A methionine on a helix of the target, a GIY-YIG nuclease family protein from a Dependentiae bacterium, lies beneath the starting nanobody's CDR2, in a site that extends across a strand to another helix. All structures and binding outcomes here come from computation, with none measured in an experiment.

Target sequence: MEFYLYILKCNDESYYIGHTENLEKRVSEHNEGLYKCYTFNRRPLKLVYTEKFTSRLEALTAERKIKKWTRQKKERLIMFGWKSFIK

Starting nanobody: QVQLVESGGGLVQAGGSLRLSCVVSGSISSVYVMGWYRQAPGKQRELVAAILDSGTTDYVDSVKGRFTISKDNAKKTVYLQMNSLKPEDTADYFCNLKIASYKIRQVWGQGTQVTVSS

Modelled complex:
């Protein structure tokens, strides 16, 4: 089973970071307004990054780290990928 | 259908400059990252410079201060200005687009060779 870390770009240019086992469903649900959370009033949302992990713990750990990063560091992740940060 | 055509490669002496161009055919509305990669013989392809749809740029450390990525949305063109070229910059240079959907999709150009002689 694969676990996905993902980043959505909101309509106000902010980023939302999450993880899921089903990326397509999760992104669709955010855009349809099924979650009354940060993204609800910032739709439409654009998927701008994904990374696969083999465990939920790895995906959650990456999510927790990335949430604390500066905007500049998040954007470098989007451009250069996860591997550039774990070497 | 999106296609990329690179141009501007060639042979140049160390210290010289080249400007690469990448013309995009098709829609760019879903493109969120445009980038230039390079691949030297026997090496893995590496990202050199990237630009977000917002205009934010970043570079691999080895080219910072020497290379500049830019775009012209009206011409659907991405540029890489390469200054102060070194022999280690010798590689095939590839334009790349990342297109947003429920999965990330990439489009690649055919590449343009840059050769920097000492």
């Amino acid at each position: 089973m694969e676990f996905y870390l993902y980043i959505l770009k909101c309509n106000d240019e902010s980023y939302y970071i999450g993880h899921t086992e089903n990326l397509e469903k999760r992104v669709s649900e955010h855009n349809e307004g099924l979650y009354k959370c940060y993204t609800f009033n910032r739709r439409p949302l654009k998927l701008v990054y994904t990374e696969k992990f083999t465990s939920r713990l790895e995906a959650l750990t990456a999510e927790r780290k990335i949430k604390k990063w500066t905007r500049q560091k998040k954007e470098r992740l989007i451009m250069f990928g996860w591997k550039s940060f774990i070497k | 259908q999106v296609q990329l055509v690179e141009s501007g490669g060639g042979l140049v002496q160390a210290g010289g400059s080249l400007r690469l161009s990448c013309v995009v055919s098709g829609s760019i509305s879903s493109v969120y990252v445009m980038g230039w990669y390079r691949q030297a013989p026997g090496k893995q392809r590496e990202l050199v410079a990237a630009i977000l749809d917002s205009g934010t740029t970043d570079y691999v450390d080895s080219v910072k201060g020497r290379f500049t990525i830019s775009k012209d949305n009206a011409k659907k063109t991405v540029y890489l200005q390469m200054n102060s070229l070194k022999p280690e910059d010798t590689a095939d240079y590839f334009c790349n687009l990342k297109i947003a959907s429920y999965k990330i999709r990439q489009v690649w150009g055919q590449g343009t060779q840059v050769t920097v002689s000492s």

Numbering runs sequentially along each chain, without an antibody scheme. That methionine, target M79, touches binder A50, L52 and D58. Along the strand, binder Y32 meets target V48, and binder I104 rests against target Y49 and T50. The starting design serves as the current lead until a variant improves on it.

Y32→W + D58→S is predicted to bind more weakly than the start. In CDR1, tryptophan still covers target V48 and I78 but lacks tyrosine's hydrogen bond to the V48 backbone. In CDR2, serine trades the salt bridge with target R76 for a hydrogen bond. Either substitution could be responsible.

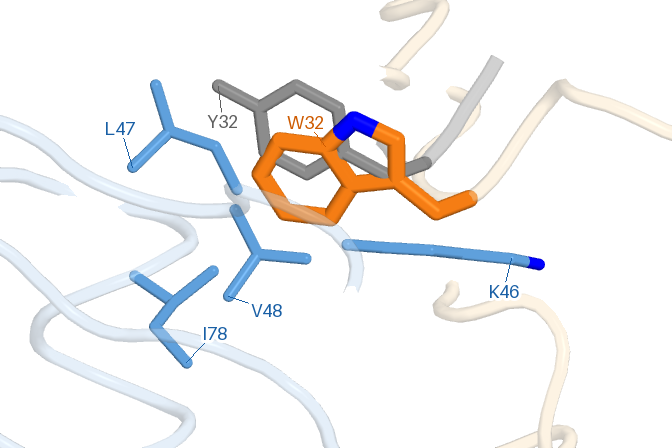
Y32→W beside target V48 and I78, with the old side chain gray, the new one orange and target residues blue. Each close-up shows one of several predicted models, with close polar atoms joined by dashes; the discussion ignores those that don't recur across predictions.

With L52→P + Y59→L, both in CDR2, the nanobody is predicted to bind far more weakly. L52 lay against target E75 and M79, and the Y59 backbone hydrogen-bonded to target R76. The variant cannot be placed reliably, so its contacts are unknown, though proline may distort the CDR2 backbone.

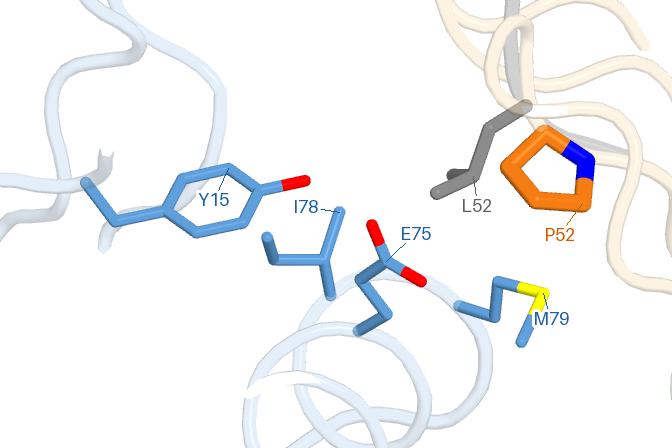
L52→P near target Y15, E75, I78 and M79.

D58→L + Y102→N is predicted to bind more weakly. Leucine keeps contact with target R76, M79 and F80 but cannot form the salt bridge, and binder Y59 loses its bond to R76. In CDR3, residue 102 leaves target E24 to touch V27 and hydrogen-bond to S28. Those gains, and a new backbone bond from binder S101 to target L47, apparently fail to compensate.

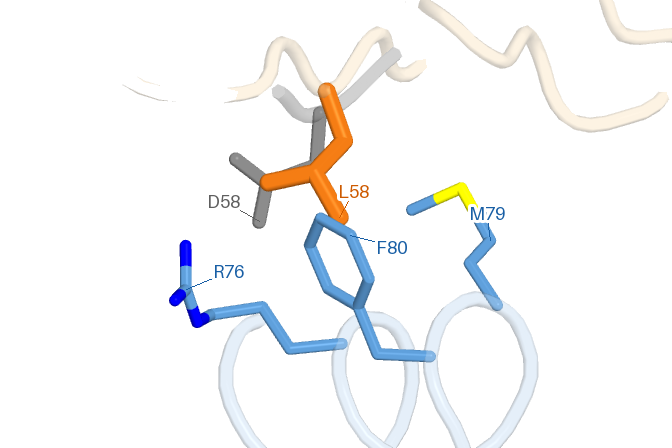
D58→L beside target R76, M79 and F80.

The variant Y32→L + D58→W is predicted to bind far more weakly. Leucine retains target V48 but loses both the hydrogen bond and the reach to I78. Tryptophan stays on target M79 and F80 while giving up R76. Neighbouring contacts also shift, suggesting that the binder sits differently.

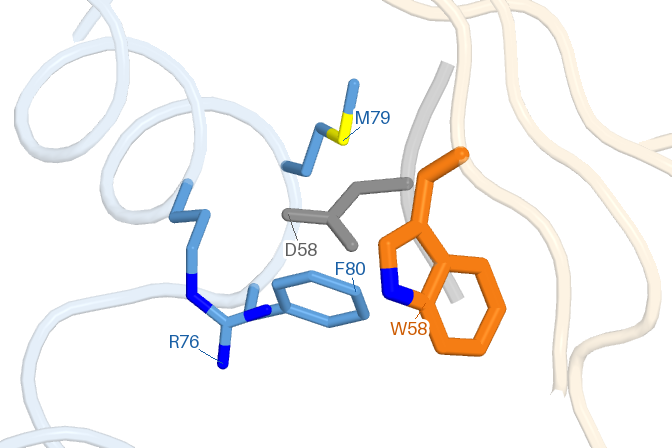
D58→W with target R76, M79 and F80.

On its own, I104→K in CDR3 is predicted to bind more weakly. Lysine forms a salt bridge with target E51 and a hydrogen bond to the T50 backbone, replacing isoleucine's contacts with Y49 and T50. Nonpolar coverage seems worth more on this strand than polar bonds that compete with water.

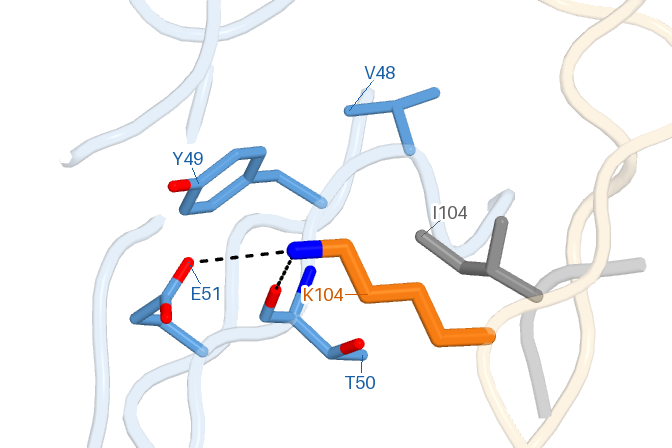
I104→K along target V48, Y49, T50 and E51.

S101→G, also in CDR3, is predicted to bind more tightly and becomes the current lead. Serine only grazed target L47, whereas glycine makes a backbone-to-backbone hydrogen bond with it. Binder A100 now meets target K46, and binder K103 forms a salt bridge with target E24. Glycine's flexibility may let the whole loop settle closer.

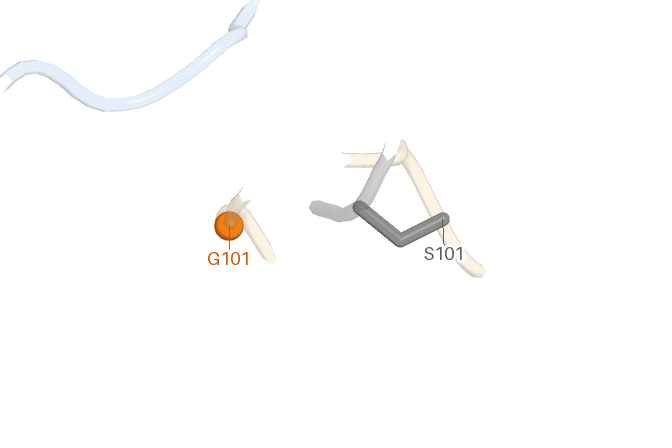
S101→G, with no target residue near enough to draw.

With G101→R, the nanobody is predicted to bind more weakly than the current lead. The backbone bond to target L47 disappears, as do neighbouring CDR3 contacts with target K46, V27 and E24. A long side chain probably disturbs the seating of the loop.

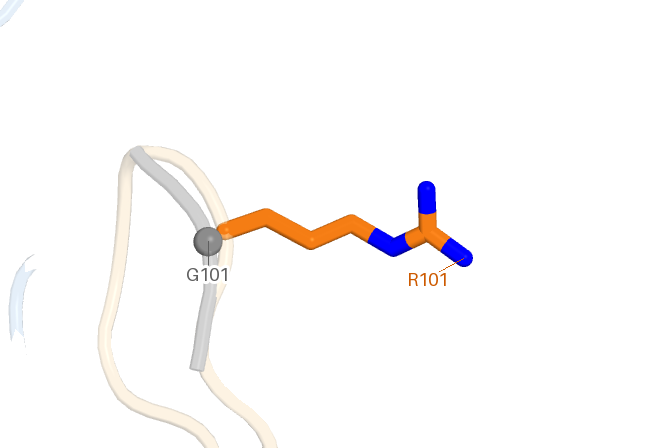
G101→R, with no target residue within drawing range.

S54→R + G101→S leaves predicted binding about the same. In CDR2, S54 had no stable partner, while arginine forms a salt bridge with target E75, close to the like-charged R71. Serine keeps the bond to target L47 this time, so that bond does not require glycine, but binder K103 loses target E24. A gain and a loss may cancel.

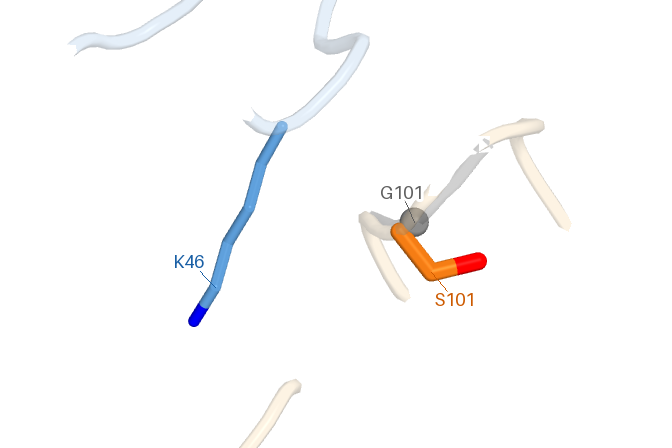
G101→S near target K46.

D58→G + Y102→N is also predicted to bind about as tightly as the current lead. Glycine gives up nearly all contact with target R76, M79 and F80. Tyrosine lay across target V27, S28 and N31, and asparagine keeps V27 while hydrogen-bonding to N31. The contacts do not explain why losing the aspartate is tolerated.

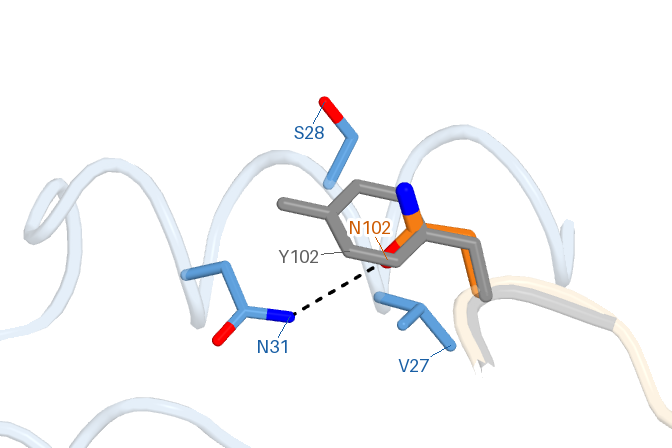
Y102→N facing target V27, S28 and N31.

The pair Y32→F + S54→R is predicted to bind more tightly, and both substitutions are carried forward. Phenylalanine preserves the ring contacts with target V48 and I78 without the hydrogen bond. Arginine lies against target E75 and pairs with its charge, now with binder G101 in place. That added contact is a plausible source of the gain, but neither substitution is tested alone.

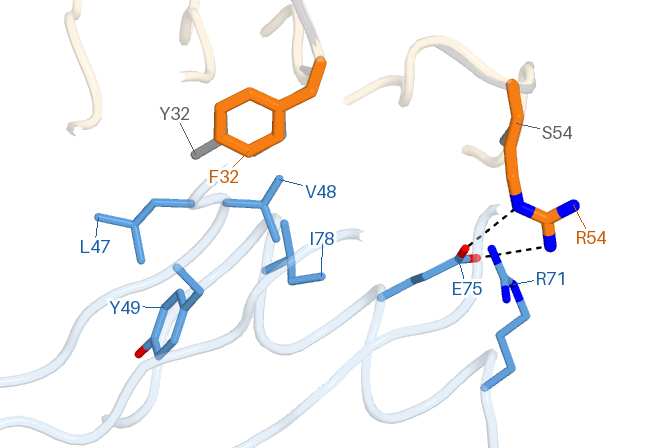
Y32→F + S54→R among target V48, R71, E75 and I78.

Y102→H + I104→S is predicted to bind far more weakly. Tyrosine covered target V27, S28 and N31, and isoleucine covered target L47, V48 and Y49. Their smaller, more polar replacements hardly reach the surface, so CDR3 appears to lose its hold on helix and strand together.

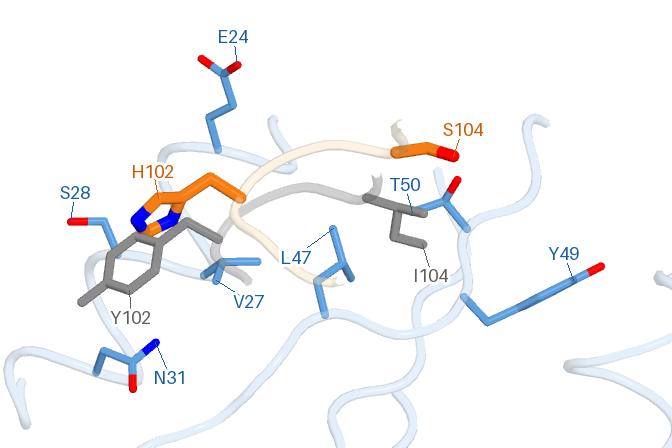
Y102→H + I104→S near target V27, S28, N31, L47 and Y49.

Combining F32→L + T56→M gives a variant predicted to bind more weakly. Leucine still touches target V48 and I78, while methionine in CDR2 exchanges threonine's hydrogen bond to target E75 for contact with Q72, E75 and M79. Binder D58, Y59 and Y102 each lose a contact, which suggests a wider shift in fit.

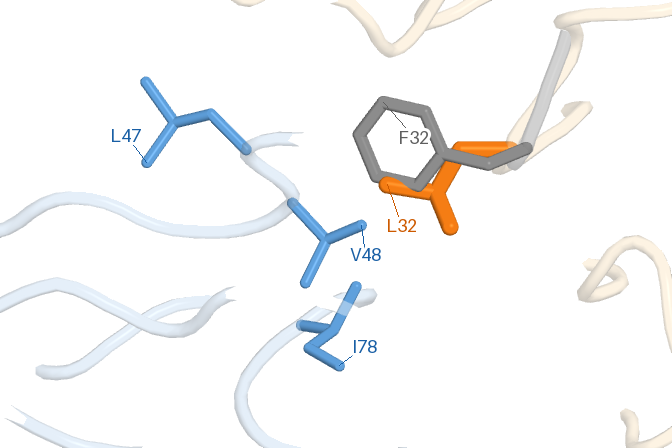
F32→L beside target L47, V48 and I78.

For I51→V + T56→F, predicted binding is essentially unchanged. In CDR2, I51 only brushed target M79, and valine has no lasting contact. Phenylalanine spreads over target Q72, E75 and M79, perhaps making up for the lost threonine hydrogen bond.

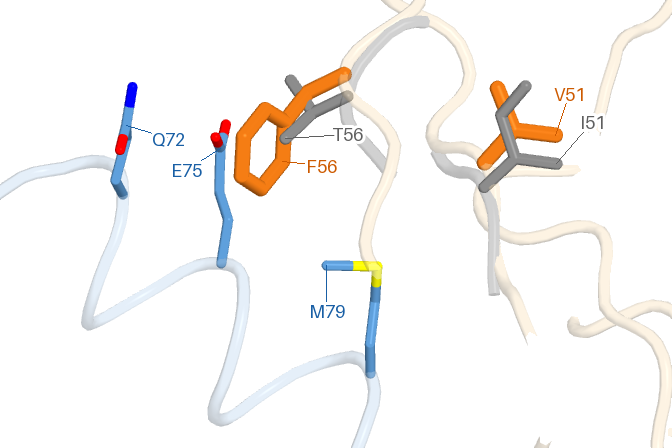
I51→V + T56→F near target Q72, E75 and M79.

D58→Y alone is predicted to bind more weakly. Tyrosine keeps target R76 and M79, reaches Q72 and hydrogen-bonds to E75, but loses F80 and the R76 salt bridge. The broader footprint seems a poor exchange for a compact, charge-matched side chain.

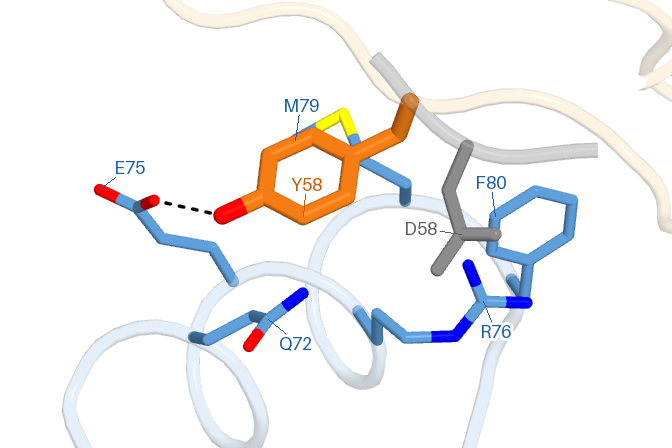
D58→Y among target Q72, E75, R76, M79 and F80.

Carrying only F32→L, the nanobody is predicted to bind far more weakly. Leucine touches target K46 and V48 but loses I78, and CDR3 contacts with target K46, L47 and V27 fall away. The aromatic ring probably braces the interface by spanning strand and helix. The milder loss when T56→M was included suggests that methionine partly cushions this substitution.

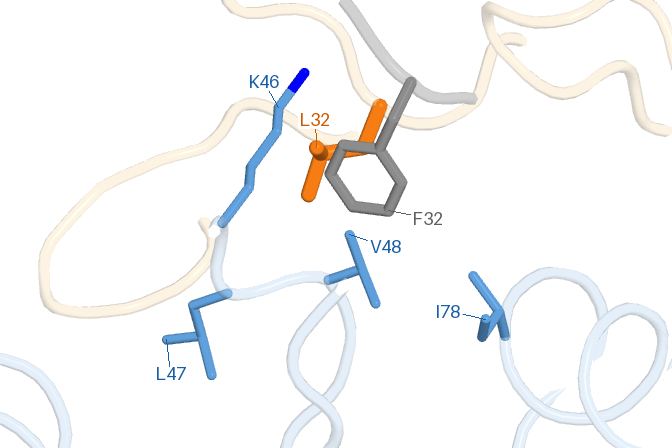
F32→L with target K46, L47, V48 and I78.

Y59→D makes little difference to predicted binding. The hydrogen bond to target R76 comes from the backbone and survives, which likely explains the tolerance. Binder V60 gains contact with target F80 without evident benefit.

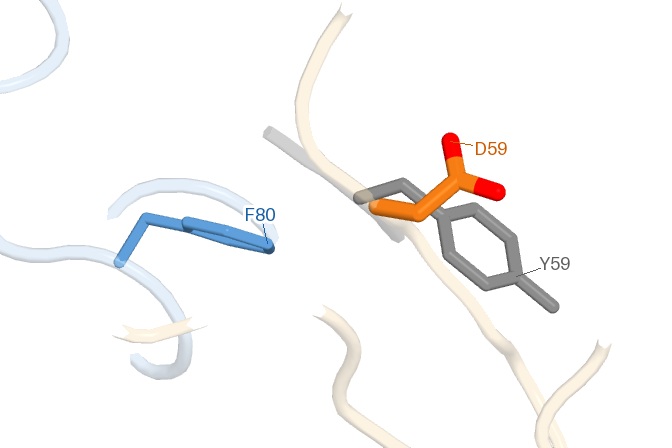
Y59→D near target F80.

A50→P + Y102→L is predicted to bind more weakly. Proline in CDR2 adds target F80 to alanine's M79 contact, but binder D58 no longer rests against target R76 and binder Y59 loses its bond there. Leucine keeps only target V27 from tyrosine's patch. Backbone strain, reduced coverage or both could account for the result.

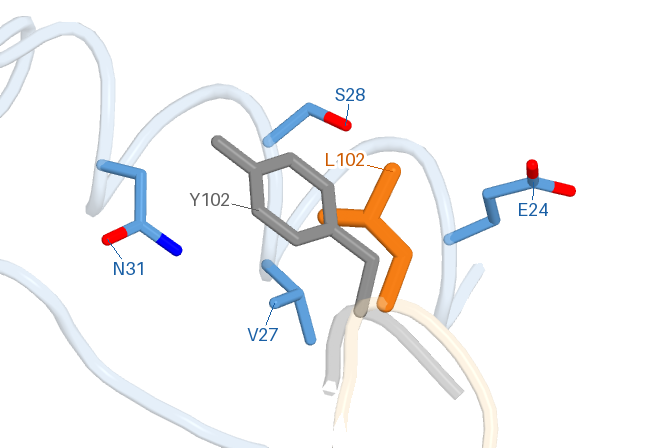
Y102→L facing target E24, V27, S28 and N31.

S30→G + F32→Y is predicted to bind about as well as the current lead. Residue 30 in CDR1 skims target K46 either way. Tyrosine keeps target V48 and I78 and restores the hydrogen bond to the V48 backbone, suggesting that the ring matters more than its hydroxyl.

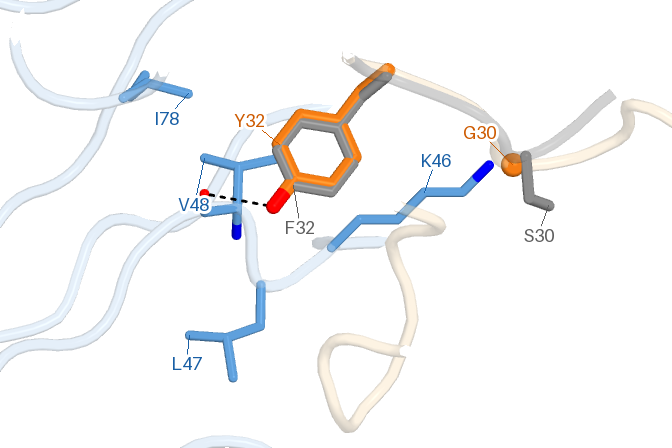
S30→G + F32→Y beside target K46, V48 and I78.

With S30→N + V33→Q, both in CDR1, the nanobody is predicted to bind more tightly, and both are kept. The old residues scarcely reached the target, whereas asparagine hydrogen-bonds to target K46 and glutamine lies against M79. Binder framework L47 also gains M79, while binder R54 gives up its salt bridge with target E75 and meets E13. Longer reach plausibly helps, though the two contributions cannot be separated.

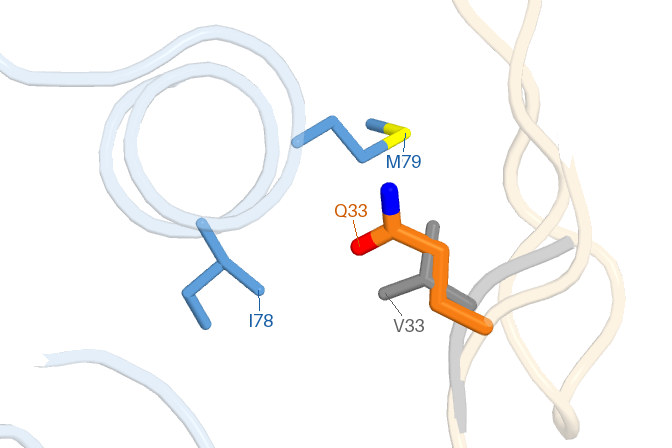
V33→Q beside target I78 and M79.

The best design overall carries S30→N + Y32→F + V33→Q + S54→R + S101→G. It has a confidently modelled interface and is predicted to bind far more tightly than the start.

Final sequence: QVQLVESGGGLVQAGGSLRLSCVVSGSISNVFQMGWYRQAPGKQRELVAAILDRGTTDYVDSVKGRFTISKDNAKKTVYLQMNSLKPEDTADYFCNLKIAGYKIRQVWGQGTQVTVSS

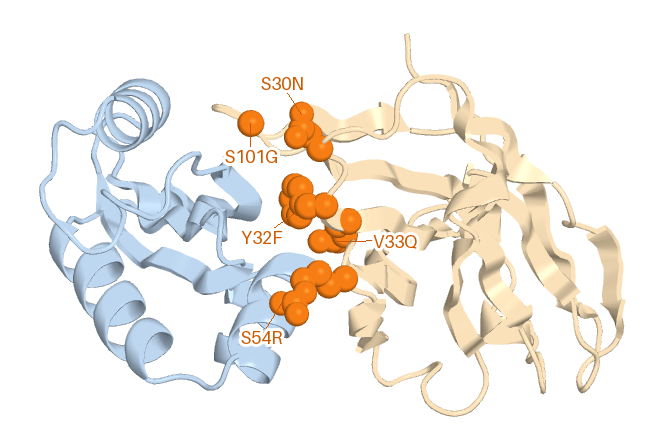
The final complex, with the target pale blue, the binder pale orange and side chains that differ from the start as orange spheres.

Against this target, the predictions favor phenylalanine or tyrosine at binder position 32, spanning target V48 and I78. In CDR3 they favor glycine at 101 beside target L47, a nonpolar side chain at 104 along the strand, and a residue at 102, such as tyrosine, that reaches target V27 and N31. Around target M79, binder A50, L52 and D58 are worth keeping. Aspartate suits the charge of target R76, although one variant with glycine there holds level. At the edges, the longer polar side chains of binder N30, Q33 and R54 are favored, on evidence from paired substitutions only. The predictions argue against leucine at 32, bulky residues at 58, arginine at 101 and lysine at 104, and more tentatively against proline at 50 or 52 and small polar residues at 104.